Sequence changes in a minibinder for a putative pre-16S rRNA nuclease

Our target is a putative pre-16S rRNA nuclease from Eubacteriales, possibly one domain of it: MKYIGLDYGSKTVGVALSDPTGKLAHGVEIVRRENEKRLRRTCARIESIIVDSKVDEVVVGLPLNMDGSEGERAEKARAFADMIGRRTGLPIHMIDERLTTVEADEIMDANEIVDRRERKDRVDSIAAAIILQDYINSLEN

Our starting binder is: MKKLSADEKFALKRLARNFKLIVAVYRENPSPEVFQALRYFYGGGSKDFKNPEEVIAFMESVVEKIEKELAAQ

Folding the sequences together gives this model.
């Protein structure tokens, strides 16, 4: 089973893939776009990764408000996930990402990444891998 | 005295569990591709991990740090 993890943002999508065993997540790429509305090239790139890597299922982060409610960010993430699902025909799984920042901060602290600019640049690349790994680990028995 | 919120405790417990599972799975099925990914996304930054043992040691040290911090709560 091959999974892709997507961290949808306003101008970026963080991309992670599962390894050949389907048990480990790793980051692949940050797909950048000029503005929020220019999604067509972004979706095309993600679809090419899906085809090239023979992905079976898609995992997308759901940026809930901290009270658990869905706001504008969550609505846009769901719309993005729906678009990928329609274009690929693959199952879509949404994963609550409210707390991934805590995990990313702990990882960056342990790596002694203390510079604010570097941390901001790295949080997106770490988040996609965390989202996918959390999903994969929820499947373990 | 450093206090963690309930949400912070949950996230740290999840991270420690995930790292334990990653280490166990990787030891069972090592590959160079996965090593590079783990090195870059979980252990990158200022650390220069030269081999899988160093990445595993780093991930286990993160688990140990988390578990000590949670026990102090």
């Amino acid at each position: 089973m091959k999974y892709i993890g997507l961290d949808y943002g306003s101008k970026t999508v963080g991309v992670a893939l599962s390894d050949p065993t389907g048990k480990l997540a790793h980051g692949v790429e940050i797909v950048r776009r000029e503005n929020e509305k220019r999604l067509r090239r972004t979706c095309a790139r993600i679809e090419s990764i899906i085809v090239d890597s023979k992905v079976d299922e898609v995992v997308v982060g759901l940026p809930l408000n901290m009270d658990g409610s869905e706001g504008e960010r969550a609505e846009k993430a769901r719309a993005f996930a729906d678009m990928i699902g329609r274009r690929t025909g693959l199952p879509i799984h949404m994963i609550d990402e409210r707390l991934t920042t805590v995990e990313a901060d702990e990882i960056m602290d342990a790596n002694e990444i203390v510079d604010r600019r570097e941390r901001k640049d790295r949080v997106d690349s770490i988040a996609a891998a965390i989202i996918l790994q959390d999903y994969i680990n929820s499947l373990e028995n | 005295m450093k206090k963690l919120s309930a949400d912070e405790k949950f996230a740290l417990k999840r991270l420690a569990r995930n790292f334990k599972l990653i280490v166990a799975v990787y030891r069972e099925n090592p590959s160079p591709e996965v090593f590079q990914a783990l090195r870059y996304f979980y252990g990158g930054g200022s650390k220069d991990f030269k081999n899988p043992e160093e990445v595993i040691a780093f991930m286990e040290s993160v688990v140990e740090k988390i578990e000590k911090e949670l026990a102090a709560q």

Every structure and every change in binding here is a computed prediction, and none has been confirmed by measurement.

1. We begin with G45->D and K65->H. The binder's G45, in a loop, grazes target I113, E118 and R122, while K65, on helix 3, forms a salt bridge with target E106. In simulations, the variant is predicted to bind less favorably than its parent, the starting design, which we keep. D45 only brushes R122, and H65 hydrogen-bonds to E106. Trading a charge pair for a mostly neutral histidine may cost something, as may losing glycine's flexibility.

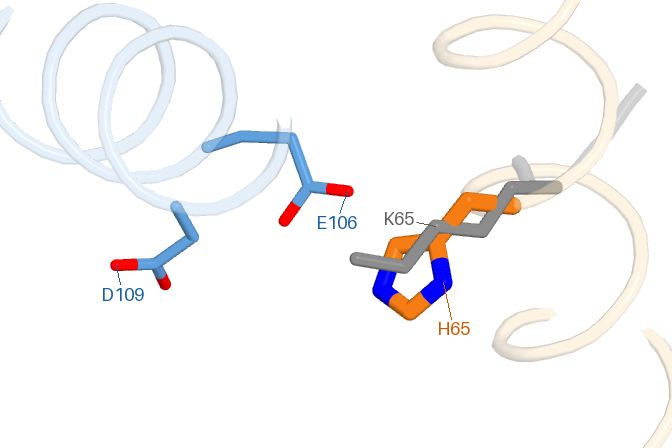
K65->H beside target E106 and D109, with the old side chain gray, the new one orange and target residues blue. Here and below, any dashes link polar atoms that lie close in one sampled model; the text follows the consensus of the predictions, so the two can differ.

2. Next come L15->N and N18->Y, on helix 1. L15 lies against target E103, E106 and I107, and N18 hydrogen-bonds to target D134 and N137. Introducing the pair sharply decreases predicted affinity, so the parent stays. The variant finds no reliable placement on the target. Plausibly, asparagine is too polar beside I107, or tyrosine too bulky for N18's site.

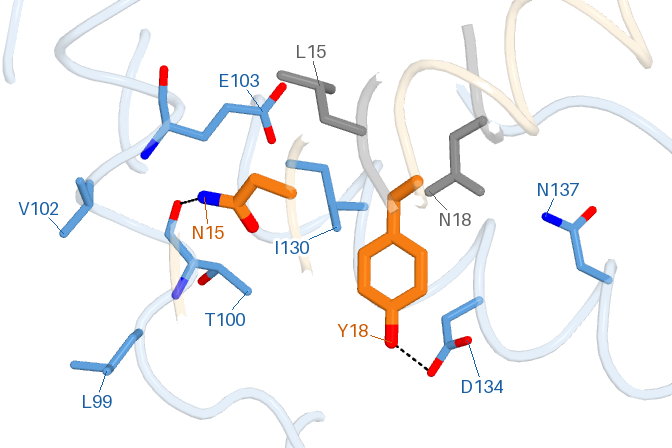
L15->N and N18->Y near target E103, D134 and N137.

3. Now we try S5->T and F58->H. S5, in a loop, has no lasting target contact, and F58, on helix 3, rests on target A110 and N111. The mutations make predicted binding stronger, and this becomes the parent. T5 stays uninvolved, while H58 keeps A110 and adds a hydrogen bond to N111. A ring that can also bond to an amide is the likelier explanation, though a backbone hydrogen bond also appears between binder Y40 and target R122.

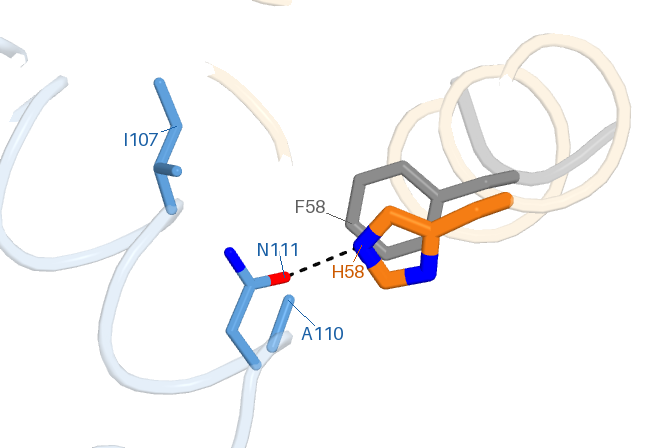
F58->H with target I107, A110 and N111.

4. This step makes S46->Q and H58->L. The loop residue S46 hydrogen-bonds to target E112 and the backbone of N111, and H58 has the contacts we just saw. The variant's predicted affinity sinks below the parent's, and we set it aside. Q46 bonds to target E118 instead, while L58 touches A110 but cannot hydrogen-bond through its side chain. Both positions let go of N111, which may explain the loss.

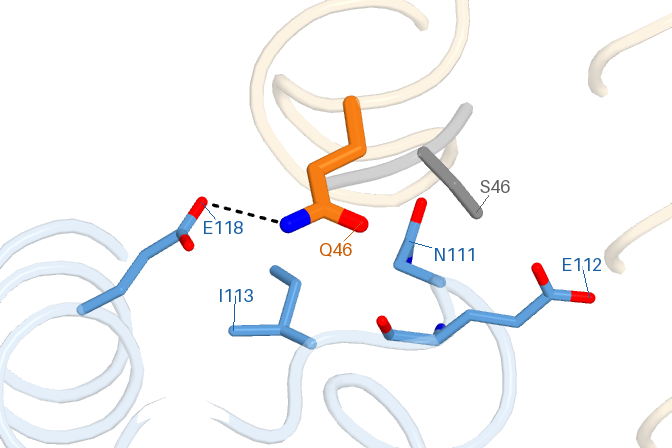
S46->Q among target N111, E112, I113 and E118.

5. We turn to N18->Q and A37->M. N18 touches target Q133 and bonds to D134 and N137, while A37, on helix 2, meets target H26. So, variant versus parent: the variant is predicted to bind more weakly, and the parent stands. M37 additionally reaches target D19, but Q18 keeps only Q133. One extra methylene may carry the amide past its hydrogen-bonding partners, though methionine could share the blame.

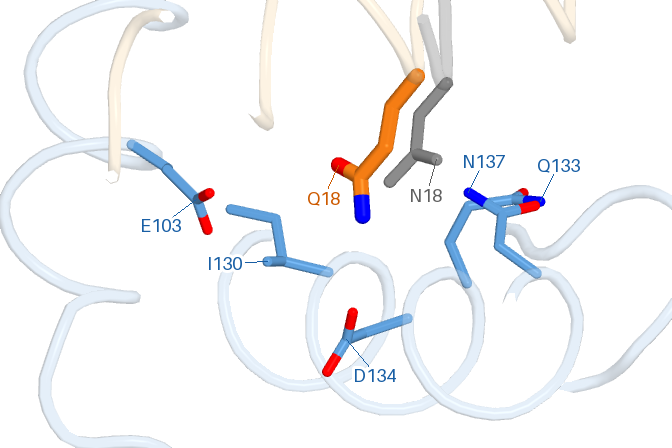
N18->Q facing target Q133, D134 and N137.

6. Consider L12->F and Y40->R. L12, on helix 1, leans on target V102 and E106, and Y40, on helix 2, has its backbone hydrogen bond with target R122. In simulations, this variant is predicted to bind far less favorably, so we retain the parent. No dependable complex emerges to show us why. Phenylalanine may crowd the target's helix, or arginine may bring an unwelcome charge toward R122.

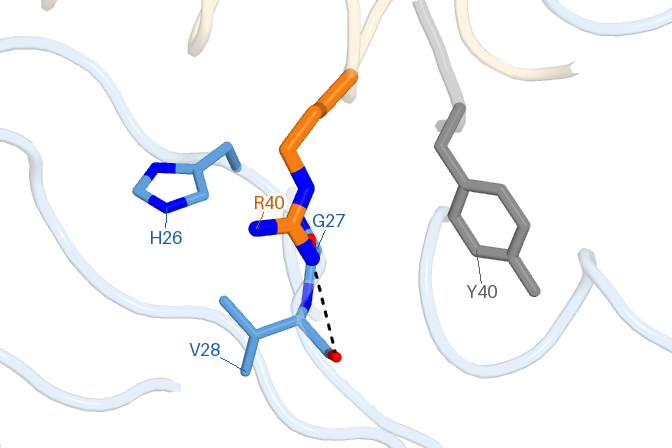
Y40->R near target H26, G27 and V28.

7. Here we make F19->W and L21->D, both on helix 1. F19 contacts target I107, and L21 skims target K23, Q133 and N137. Introducing them greatly lowers predicted affinity, and neither is kept. W19 still meets I107, but D21 holds no contact, and the binder loses its links from N18 to target D134 and from V25 to target K23. A bulkier ring, or an aspartate poorly suited to a helix, may unsettle this stretch.

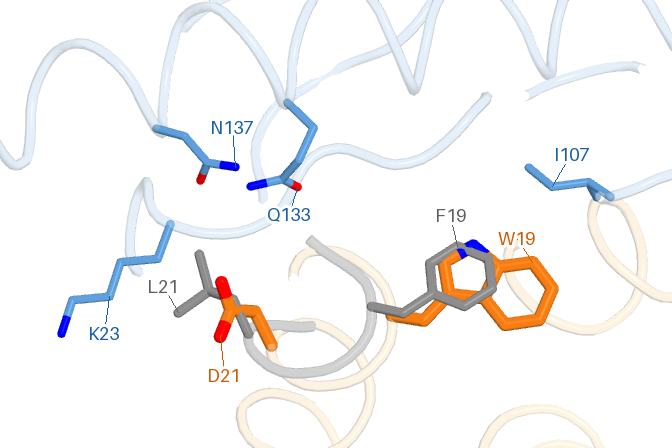
F19->W and L21->D with target K23, I107, Q133 and N137.

8. On helix 2, we try Y40->F and F41->W. Y40 offers its backbone bond to target R122, and F41 lies over target G27 and S125. The pair makes modelled binding stronger, giving us a new parent. F40 now settles against target H26, G27, I126 and A129. W41 nestles among target A25, I107, A129, I130 and Q133, hydrogen-bonds to the backbone of A25, and bonds through its own backbone to N111. Together the rings seem to fill a largely hydrophobic surface between the target's strand and helices, although we cannot divide the credit.

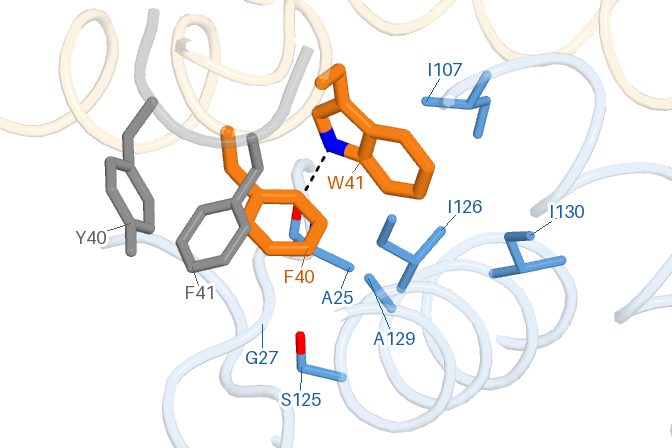
F41->W and Y40->F with target A25, G27, I107, I126, A129 and I130, the old binder laid onto the new pose.

9. Back on helix 1, we have D7->P and F19->Y. D7 touches target L99, and F19 touches target I107. The variant's expected affinity falls below the parent's, so we drop it. Both new residues keep the same partners, leaving the contacts no help as an explanation. Proline may strain the helix, or tyrosine's hydroxyl may sit badly in nonpolar surroundings.

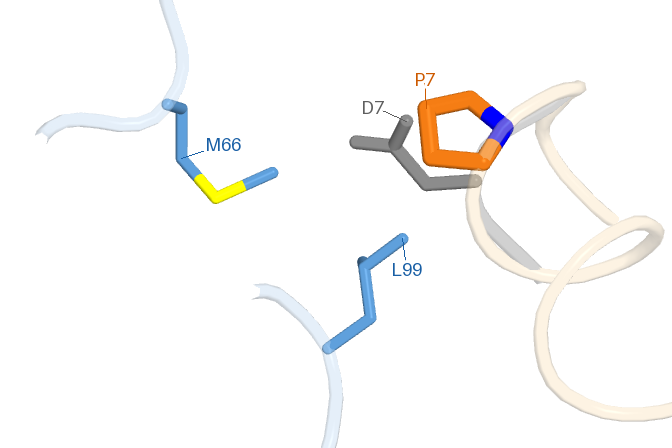
D7->P near target M66 and L99.

10. Now take K13->R on helix 1 and I56->A on helix 3, where neither old residue has a persistent target contact. Set against the parent, the variant is predicted to bind tighter, and we carry it forward. The new residues don't engage the target either. Elsewhere, binder S46 gains a hydrogen bond to target R122, and Y42 loses its backbone bond to target N111. Any benefit is presumably indirect, and the contacts don't account for it.

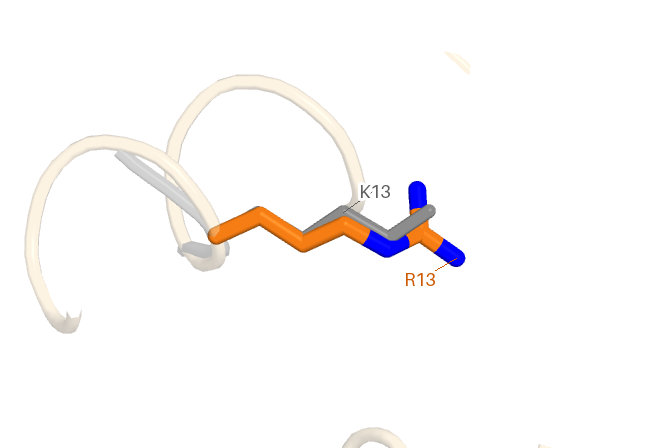
K13->R, with no target residue close enough to be drawn.

11. In the loop after helix 2, we make S46->L and D48->H. S46 bonds to target R122, while D48 has no regular partner on the target. In simulations, the variant's computed binding is much less favorable, and the parent remains. Neither new side chain engages the target, although binder Y42 regains its bond to N111. The lost serine bond is one suspect, but removing aspartate's charge could also disturb the loop.

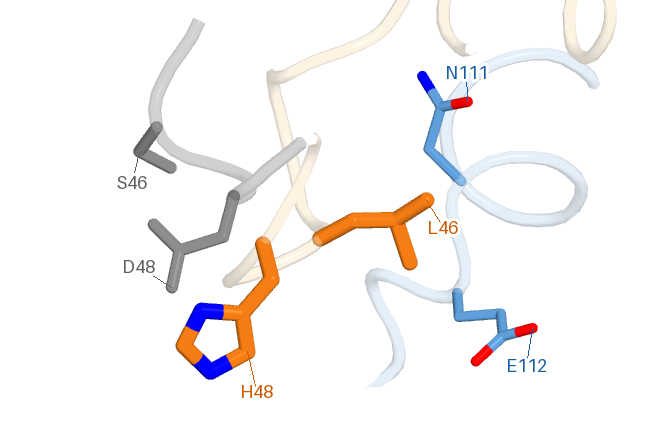
S46->L and D48->H near target N111 and E112, the old binder laid onto the new pose.

12. This step combines F10->L, L15->F, V34->I and K47->Y. On helix 1, F10 meets target L99, and L15 meets target E103, E106 and I107. V34 on helix 2 lightly contacts target D19, T21 and L24, and the loop's K47 grazes target N111. Introducing the set steeply decreases predicted affinity, so we discard it. L10 and I34 keep their partners, and Y47 gains a hydrogen bond to target E112. F15, however, loses E103, and binder R14 loses its bond to the backbone of target R98. An oversized ring at 15 may displace helix 1, though nothing isolates it.

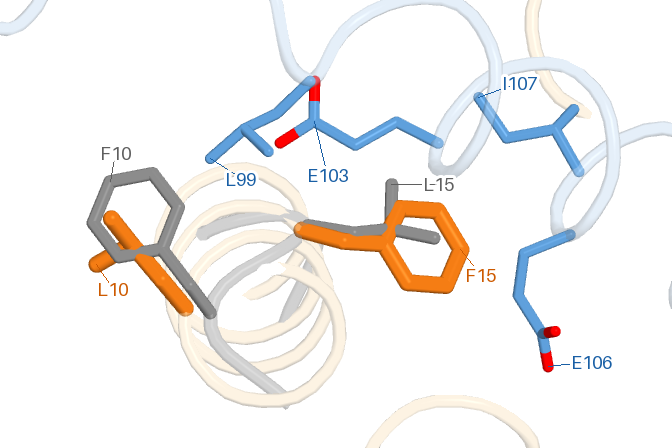
L15->F and F10->L with target L99, E103, E106 and I107.

13. We next pair Y42->K with S46->L. Y42, on helix 2, only brushes target N111, and S46 bonds to target R122. The mutations make predicted binding much weaker, and we stay with the parent. The complex is too uncertain to read contacts from. Despite its light touch on the target, tyrosine might support the binder's own fold in a way that lysine cannot.

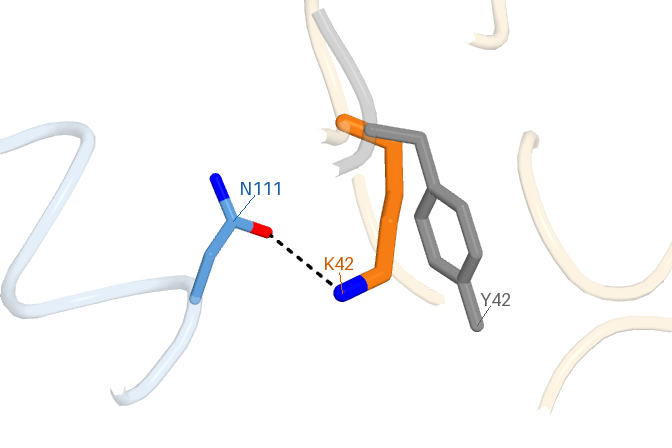
Y42->K beside target N111.

14. Now we combine L12->K, L15->V, A37->V and S46->L. L12 touches target E106, L15 touches target E103, E106 and I107, A37 touches target L24 and H26, and S46 bonds to target R122. The variant's predicted affinity rises above the parent's, and all these mutations go forward. K12 forms a salt bridge with E106, V15 keeps E103 and I107, and V37 keeps L24 and H26. The charge pair and compact hydrophobic side chains plausibly help, even though binder N18 loses its bond to target D134. L46 makes no lasting contact, yet is tolerated here, suggesting that its companions mattered in steps 11 and 13.

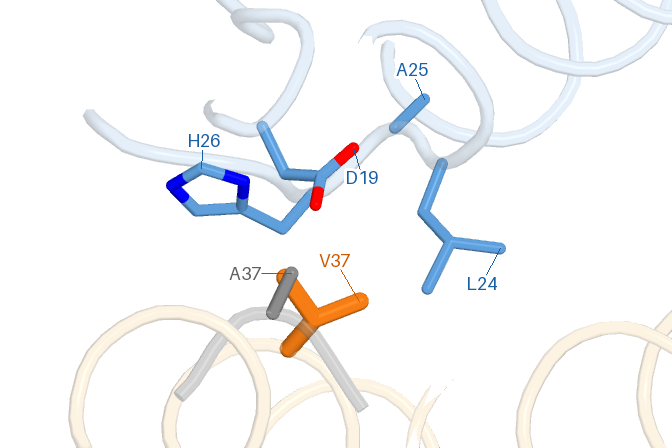
A37->V with target D19, L24, A25 and H26.

15. Take D7->N, F19->V, V25->A and V62->L. On helix 1, D7 contacts target L99, F19 contacts target I107, and V25 spans target T21, K23 and L24. V62, on helix 3, meets target A110. Against the parent, the variant is predicted to bind far more weakly, so it goes no further. N7 and L62 keep their partners, but V19 no longer reaches I107 and A25 retains only L24. Binder I22, N29 and W41 lose contacts too, so the smaller side chains probably leave the interface underfilled.

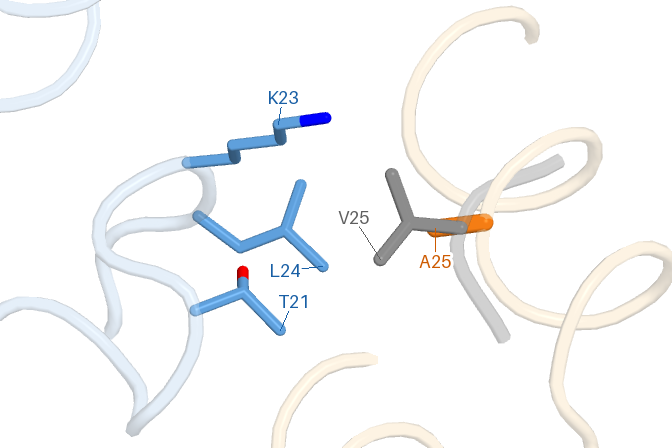
V25->A with target T21, K23 and L24.

16. We come to K12->E and L21->A. K12 has its salt bridge with target E106, and L21 rests against target L24. In simulations, the variant is predicted to bind far less favorably, and the parent holds. E12 puts a negative charge beside E106, A21 loses L24, and binder V25 and N29 both leave target T21. Repulsion and lost hydrophobic contact are each plausible causes.

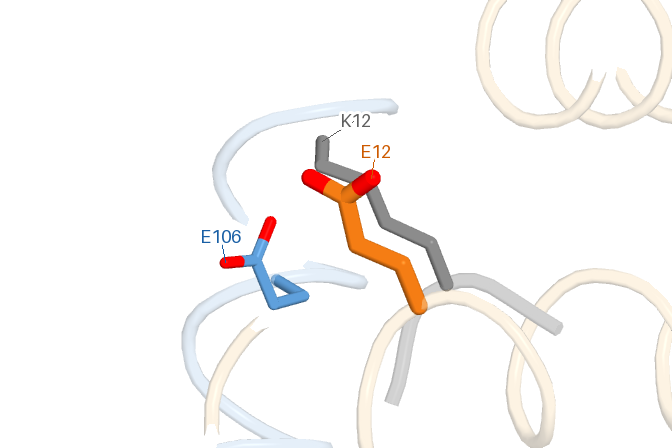
K12->E beside target E106.

The best design is the one from step 14, which also carries the mutations from steps 3, 8 and 10. It is predicted to bind far better than the start, with a confidently modelled interface.

Its sequence is: MKKLTADEKFAKRRVARNFKLIVAVYRENPSPEVFQVLRFWYGGGLKDFKNPEEVAAHMESVVEKIEKELAAQ

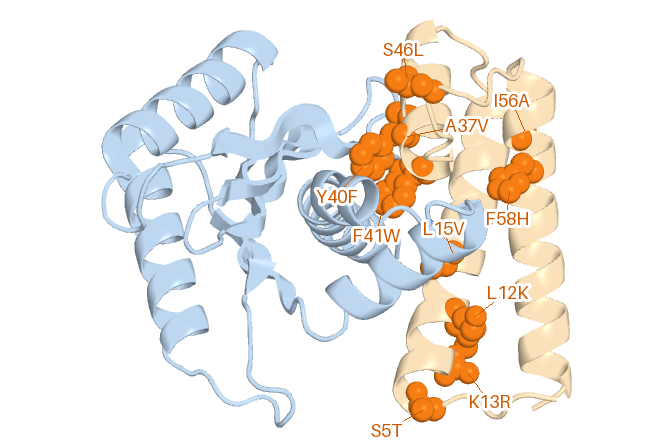
The whole final complex, with the target pale blue, the binder pale orange and side chains that differ from the start as orange spheres.

So what does this target want? The predictions favor aromatic rings at binder positions 40 and 41, with phenylalanine over target H26, G27 and I126, and tryptophan reaching I107 and I130 while bonding to the backbone of A25. They favor binder V15 and F19 against target I107, and L21, I22, V25 and V37 as hydrophobic cover for target L24. For the polar contacts, they favor positive K12 and R14 facing the target's acidic E106, E103 and D134, a short amide at 18 for target N137, and histidine at 58 for target N111.

The predictions argue against an acid facing target E106, a bulky or polar residue at binder 15, longer side chains at 18, replacing F19, shrinking 21 or 25, and positive charges at 40 or 42. Every mutation came in company, so these preferences remain inferences from combinations.